Scientist: The target is an Activator of Hsp90 ATPase homologue 1/2-like C-terminal domain-containing protein from Kribbella: MQKMTVVVPLRPERATTVFTQALQLEGAVGTRLYDAAGAWRGTVSDWDPARSLSFTWHPDRDPQRADHVTVAFEPVADGTYLHLTTTGDGTYWQELLAELSSRG

The starting nanobody, numbered sequentially along its chain, is: EVQLQASGGGLVQPGGSLRLSCAASGIVSSINSMSWYRQAPGKQREVVATILDDGDTRYQDSVEGRFTISRDMAKNTVYLQMNSLKPEDTAVYFCNAFSVEGGPKSYWGQGTQVTVSS

Modelled complex:
């Protein structure tokens, strides 16, 4: 289990939108995430709007061996903490979160 | 799984100081951050200061430089040192702990009244 946290200078609803847009995620629980070539890379497993999002993550892997990723959105002064946990390697997520953060 | 006990409020004159305390018990290792919120009559609850489990802190602009959030890891206690208090700081102050393990969840302490009046 790897954990990471970044801050974005956005309210939780907007921070959620920015994160889901970065994953090209549109939808609700059960929505599949695809890459640009149309390969299935994950599925939304839980969604609590502006509070948390959970999904499976298996790019180029057997879907039954997926990582489980959760992002929680905590309001803080002048921003939102994005708390991400993954059961797998966190390198992709560290890079993604750094791109979303005005401080990363 | 986490219980919070807040204390330290009171009545103080403008320019005075108070120190709020928030003791955490239960499964405290799961806490990612602790915050102080405040709510004035007729207003929405707002976060004034947050301390992350790595020690990083953030403050609302209106309190930065006057308030300091800190943590005693041995006592699992978070403090809010409030200096140079102003009438607009009058509110009920709440301690909050945020945990993501097992699903994201906030834990709230009971409020403590802070009144700044000449």
């Amino acid at each position: 289990m790897q954990k990471m946290t970044v801050v974005v200078p956005l309210r939780p609803e907007r921070a959620t939108t920015v994160f889901t847009q970065a994953l090209q995620l549109e939808g609700a629980v059960g929505t599949r995430l695809y890459d640009a070539a149309g390969a299935w890379r994950g599925t939304v497993s839980d969604w609590d709007p502006a509070r948390s999002l959970s999904f499976t993550w298996h790019p180029d892997r057997d879907p039954q061996r997926a990582d489980h990723v959760t992002v929680a959105f905590e309001p803080v002064a002048d921003g939102t903490y994005l708390h991400l946990t993954t059961t797998g390697d966190g390198t992709y997520w560290q890079e993604l979160l750094a791109e979303l953060s005005s401080r990363g | 799984e986490v219980q919070l006990q807040a204390s330290g409020g009171g009545l103080v004159q403008p320019g005075g100081s108070l120190r709020l305390s928030c003791a955490a018990s239960g499964i405290v290792s799961s806490i990612n951050s602790m915050s102080w919120y405040r709510q004035a009559p007729g207003k929405q609850r707002e976060v004034v200061a947050t301390i992350l489990d790595d020690g990083d802190t953030r403050y609302q602009d209106s309190v930065e430089g006057r308030f300091t959030i800190s943590r005693d890891m041995a006592k699992n206690t978070v403090y809010l040192q409030m200096n140079s208090l102003k009438p607009e700081d009058t509110a009920v102050y709440f301690c909050n702990a945020f945990s993501v393990e097992g699903g994201p969840k906030s834990y709230w302490g009971q409020g403590t009244q802070v009144t700044v009046s000449s």

Colleague: All structures and binding changes here are computed, and none is confirmed by measurement.

Scientist: What does p.Arg58Tyr do in the nanobody's CDR2?

Colleague: Predicted binding is much weaker. Arg58 rests against the target's Val7 and hydrogen-bonds to the backbone of its Ala77. Tyrosine gives no reliable pose, perhaps because a rigid ring cannot follow arginine's path. The starting design remains the incumbent.

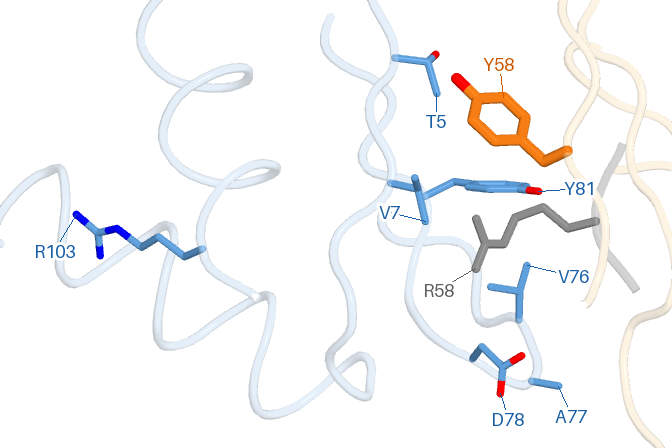
The p.Arg58Tyr substitution near target Val7 and Ala77, with the old side chain gray, the new one orange and target residues blue. The close-ups each come from a single predicted structure, whose polar contacts are dashed; the discussion ignores those that don't recur across predictions.

Scientist: And p.Leu52Phe, in the same loop?

Colleague: It is expected to reduce affinity sharply. Leu52 nestles against target Thr5 and Tyr81, whereas the variant cannot be placed with confidence. Phenylalanine is also hydrophobic, so size or shape is the likely problem.

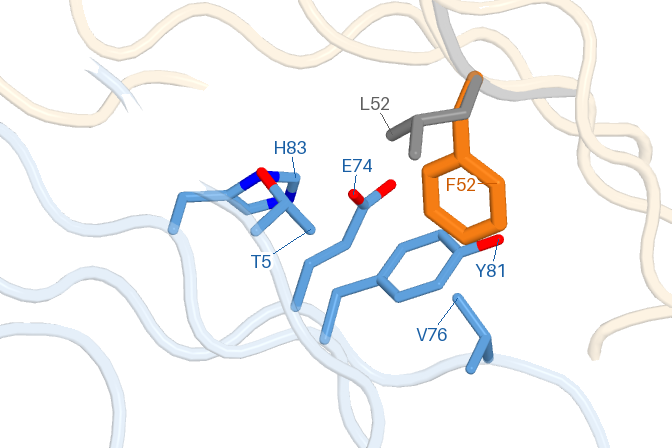
The p.Leu52Phe variant overlaid on the incumbent's pose, near target Thr5 and Tyr81.

Scientist: What about p.Arg58Phe?

Colleague: Predicted binding is far weaker, with no dependable pose. This side chain cannot donate a hydrogen bond to target Ala77, and both aromatic results suggest that a ring fits poorly here.

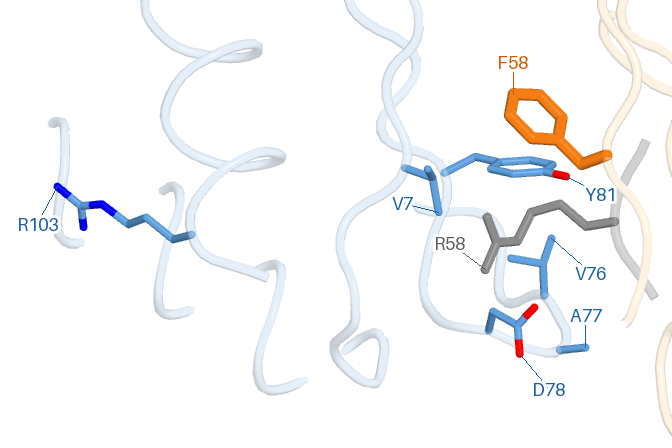
The p.Arg58Phe substitution near target Val7 and Ala77.

Scientist: How does p.Phe98Tyr fare in CDR3?

Colleague: It is expected to reduce affinity. Phe98 lies against target Ala72, Glu74 and His83. Tyrosine leaves the pose uncertain, possibly because its hydroxyl lacks room or a partner.

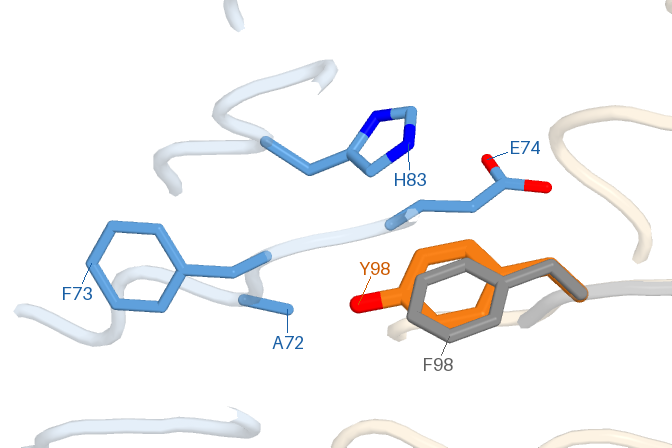
The p.Phe98Tyr variant overlaid on the incumbent's pose, near target Ala72, Glu74 and His83.

Scientist: What happens with p.Arg58Asn?

Colleague: Predicted binding is stronger, making this the new incumbent. Asparagine gives up target Val7 for Val76, keeps the hydrogen bond to Ala77's backbone, and adds bonds to Asp78's backbone and side chain. A short amide seems well matched to this target loop. Meanwhile, the nanobody's Pro104 loses contact with target Ala72 but gains a backbone hydrogen bond to target Arg51.

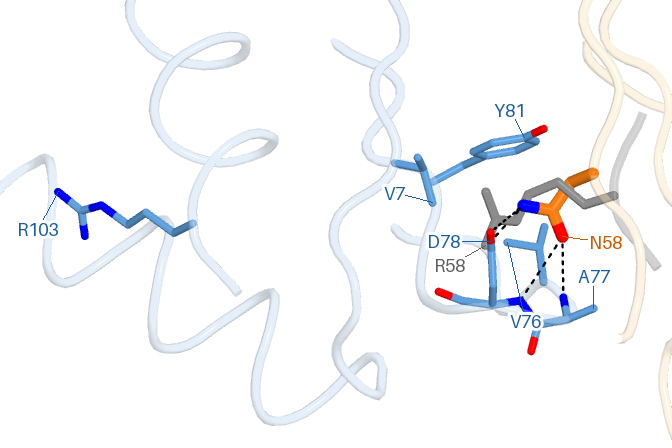
The p.Arg58Asn substitution near target Val76, Ala77 and Asp78.

Scientist: And p.Ser33Gln, in CDR1?

Colleague: The models expect greatly reduced affinity. Ser33 hydrogen-bonds to target Glu74. Glutamine could do so in principle, but it yields no trustworthy pose, suggesting that it is too long for the gap.

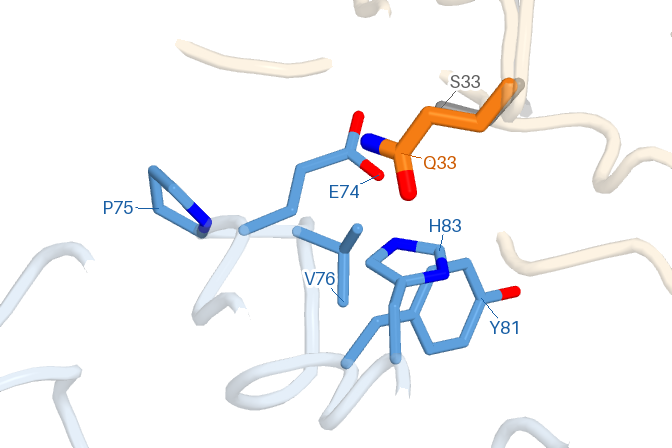
The p.Ser33Gln variant overlaid on the incumbent's pose, near target Glu74 and Tyr81.

Scientist: This round combines p.Thr50Ser + p.Tyr59Val in CDR2. What follows?

Colleague: The pair is expected to enhance affinity and is carried forward. Thr50 touches target Val76 and Tyr81, while serine keeps only Tyr81. Position 59 just grazes target Ala77 either way. The nanobody's Ser33 and Asn58 now also meet Tyr81, and Pro104 regains Ala72. Losing a methyl may let the binder settle around Tyr81, but neither substitution can be credited separately.

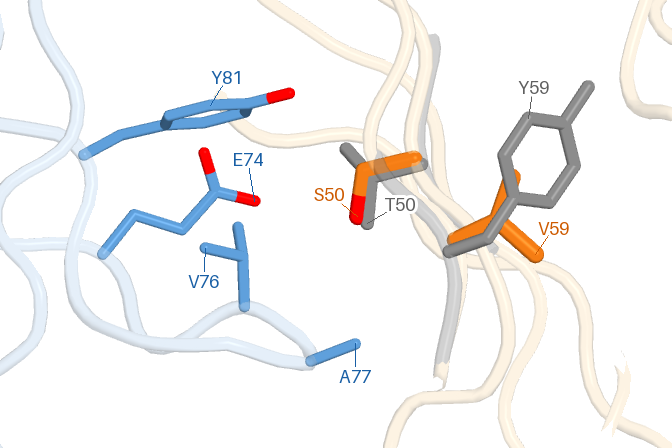
The p.Thr50Ser + p.Tyr59Val substitutions near target Val76, Ala77 and Tyr81.

Scientist: What does p.Phe98Arg do?

Colleague: Predicted binding becomes much weaker, and no convincing pose emerges. Arginine might pair with target Glu74, but it probably cannot replace the phenyl ring's packing across Ala72, Glu74 and His83.

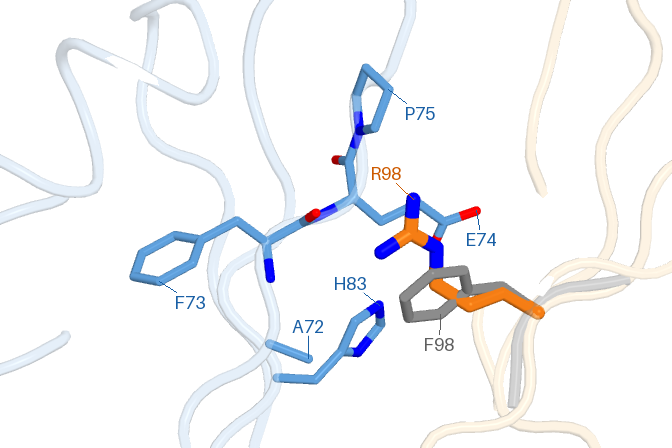
The p.Phe98Arg variant overlaid on the incumbent's pose, near target Ala72, Glu74 and His83.

Scientist: And p.Asp54Gly, in CDR2?

Colleague: Predicted binding is essentially unchanged, so the incumbent stays. Neither residue makes lasting contact with the target, which fits the indifference to losing this charge.

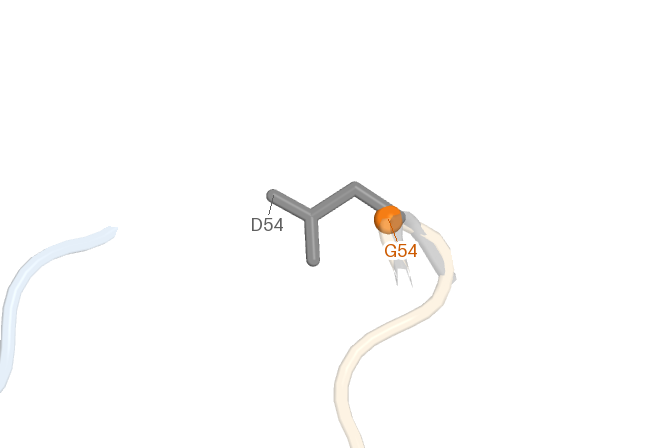
The p.Asp54Gly substitution, with no target residue close enough to draw.

Scientist: How about p.Asp56Asn + p.Pro104Arg, in CDR2 and CDR3?

Colleague: Together they are expected to reduce affinity severely. Asp56 only brushes target Tyr81, while Pro104 sits against target Ser52 and Ala72. The variant has no reliable pose. Replacing a compact ring with a long cation near target Arg51 could be costly, though the two effects cannot be separated.

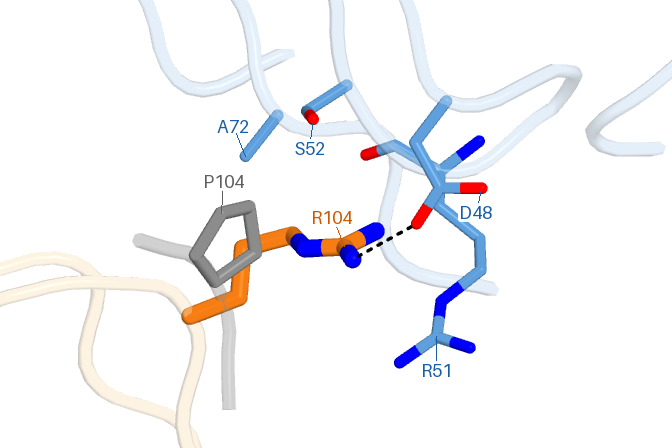
The p.Pro104Arg substitution near target Arg51, Ser52 and Ala72.

Scientist: What comes of p.Asp54Gly + p.Asn96Gly?

Colleague: Predicted binding is stronger, and both enter the incumbent. Position 54 stays clear of the target. Asn96, in CDR3, skims target Glu74, and glycine has no steady contact. Since p.Asp54Gly alone is neutral, the gain probably involves p.Asn96Gly, by itself or in combination. The contacts do not explain it.

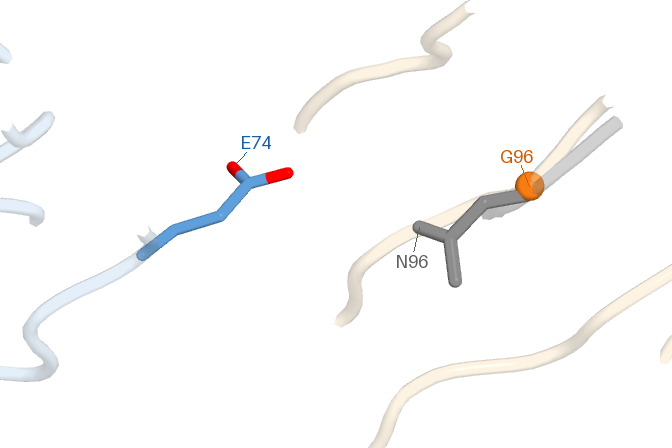
The p.Asn96Gly substitution near target Glu74.

Scientist: And p.Ile51Val, in CDR2?

Colleague: That is expected to reduce affinity. Both residues make only glancing contact with target Tyr81, so the interface offers no clear reason. Isoleucine may support the loop from within.

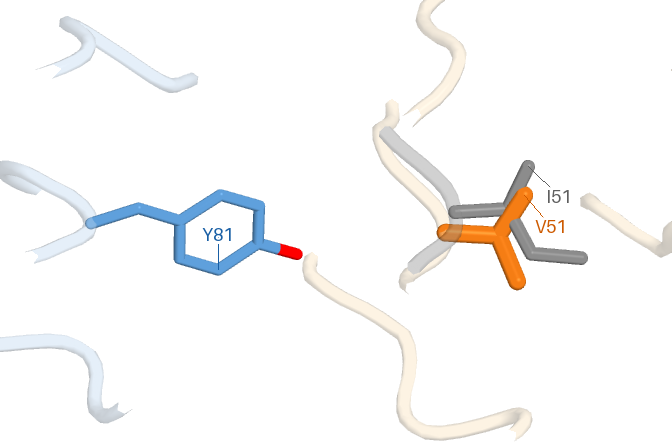
The p.Ile51Val substitution near target Tyr81.

Scientist: What is the result for p.Ser50Thr + p.Asn58Lys?

Colleague: Predicted binding is far weaker. Threonine regains target Val76 and keeps Tyr81. Lysine, like the incumbent's asparagine, bonds to target Ala77's backbone, but it lies against Val7 and Asp78 instead of Tyr81. The nanobody's Ser33 also loses Tyr81, and Pro104 loses Ala72. The larger pair may undo the close fit around Tyr81, with each one's share unknown.

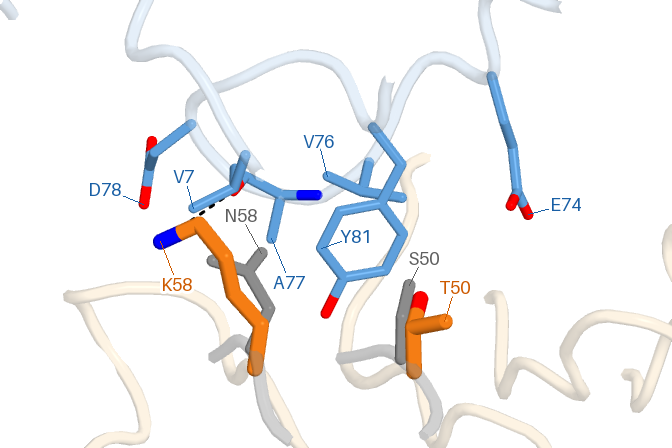
The p.Ser50Thr + p.Asn58Lys substitutions near target Val7, Val76, Ala77 and Tyr81.

Scientist: And p.Ser50Gly?

Colleague: A large reduction in affinity is expected, with no well-defined pose. Glycine removes the side chain that meets target Tyr81 and may loosen the backbone. This position appears to need a small side chain rather than none.

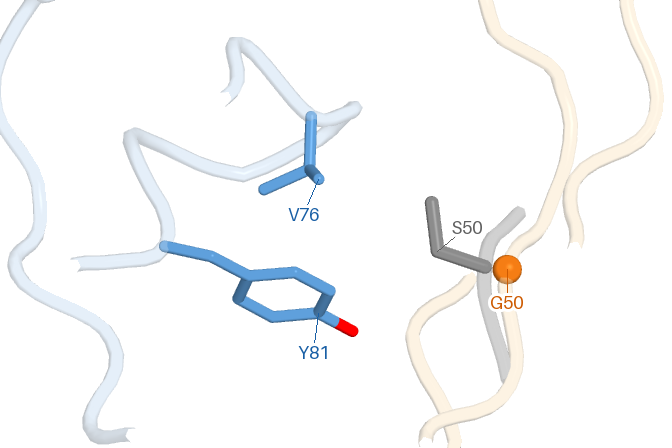
The p.Ser50Gly substitution near target Val76 and Tyr81.

Scientist: What does p.Ser33His give?

Colleague: Much weaker predicted binding, and an uncertain pose. Ser33 now both bonds to target Glu74 and touches Tyr81, and an imidazole ring is probably too bulky for that space.

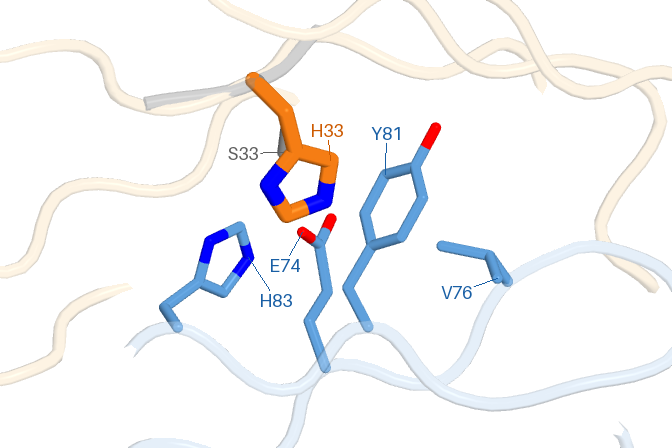
The p.Ser33His variant overlaid on the incumbent's pose, near target Glu74 and Tyr81.

Scientist: How does p.Pro104Trp compare?

Colleague: It is expected to reduce affinity substantially. Tryptophan keeps target Ala72 but trades Ser52 for His83. The new contact apparently does not compensate for losing proline's compact fit or its restraint on CDR3.

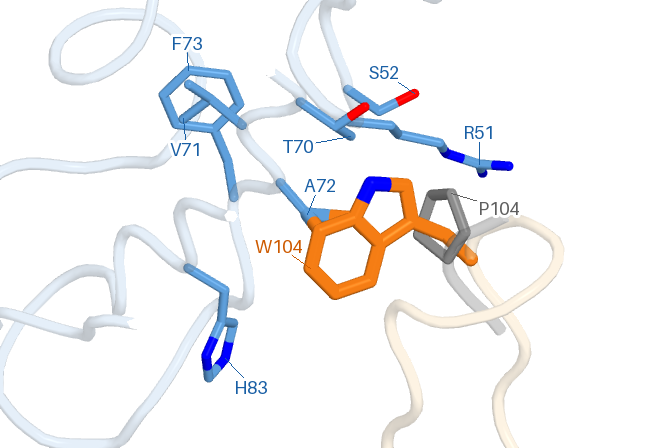
The p.Pro104Trp substitution near target Ser52, Ala72 and His83.

Scientist: And p.Ser33Pro + p.Val59Leu?

Colleague: Predicted binding is much weaker, and the variant cannot be placed reliably. Proline lacks serine's hydroxyl for bonding to target Glu74, while Val59 has only marginal contact with target Ala77 and Asp78. That makes position 33 the likelier cause, though it is not isolated.

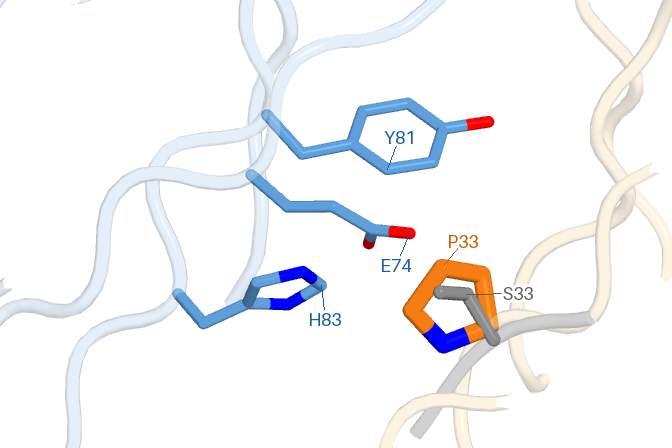
The p.Ser33Pro variant overlaid on the incumbent's pose, near target Glu74 and Tyr81.

Scientist: What about p.Asn32Leu + p.Ser33Arg, both in CDR1?

Colleague: The models predict far weaker binding. Asn32 hardly reaches target Lys3 and His83, whereas leucine settles against His83. Arginine forms a salt bridge with target Glu74 and still touches Tyr81. However, the pose shifts. The nanobody's Pro104 gains target Arg51, but its Val47 loses Val76, Ser50 loses Tyr81, and Asn58 loses its bond to Ala77. The pair's local gains seem to cost more elsewhere.

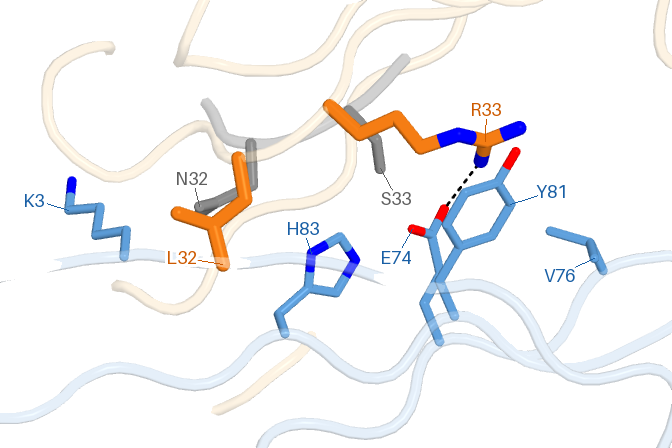
The p.Asn32Leu + p.Ser33Arg substitutions near target Glu74, Tyr81 and His83.

Scientist: And p.Phe98Trp?

Colleague: It is expected to reduce affinity markedly. Tryptophan keeps target Glu74 but loses Ala72 and His83, and the salt bridge between the nanobody's Asp53 and target Lys3 disappears. As with tyrosine and arginine, the site seems to prefer phenylalanine's size and nonpolar edge.

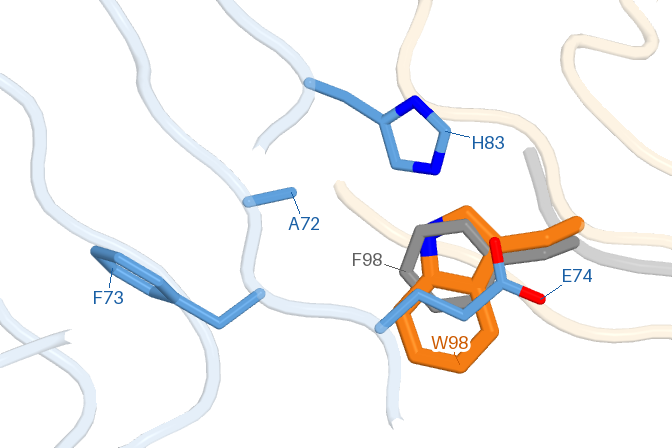
The p.Phe98Trp substitution near target Ala72, Glu74 and His83.

Scientist: Which design is best overall?

Colleague: The incumbent, carrying p.Thr50Ser + p.Asp54Gly + p.Arg58Asn + p.Tyr59Val + p.Asn96Gly. Its predicted binding is far stronger than the starting design's, with moderate confidence in the modelled interface. Its sequence is: EVQLQASGGGLVQPGGSLRLSCAASGIVSSINSMSWYRQAPGKQREVVASILDGGDTNVQDSVEGRFTISRDMAKNTVYLQMNSLKPEDTAVYFCGAFSVEGGPKSYWGQGTQVTVSS

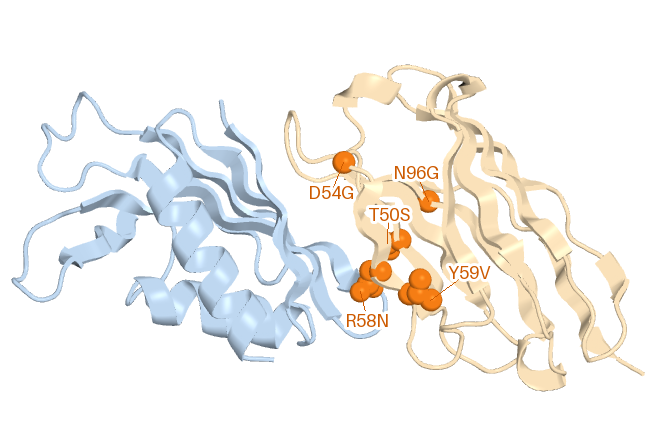
The final complex, with the target pale blue, the binder pale orange and side chains that differ from the start as orange spheres.

Scientist: So what does this target want from a binder?

Colleague: The predictions favor a close fit against its strands and the loop at Ala77 and Asp78. Target Tyr81 is central, met by the binder's Ser33, Ser50, Leu52 and Asn58. Small polar side chains suit three of these positions, with Ser33 bonding to target Glu74 and Asn58 to Ala77's backbone, while position 52 prefers leucine to phenylalanine.

In CDR3, they favor Phe98 over target Ala72, Glu74 and His83, and compact Pro104 against Ser52 and Ala72. The binder's Val47, Val100 and Gln60 add packing, and its Asp53 pairs with target Lys3, although no round changes these. Away from the main contacts, Ile51 is worth keeping, and Gly96 is favored alongside Gly54.

The predictions argue against larger residues at binder positions 33, 52, 98 and 104, aromatic rings at 58, and glycine at 50. They also disfavor gaining a new contact, even a salt bridge, at the price of the fit around target Tyr81.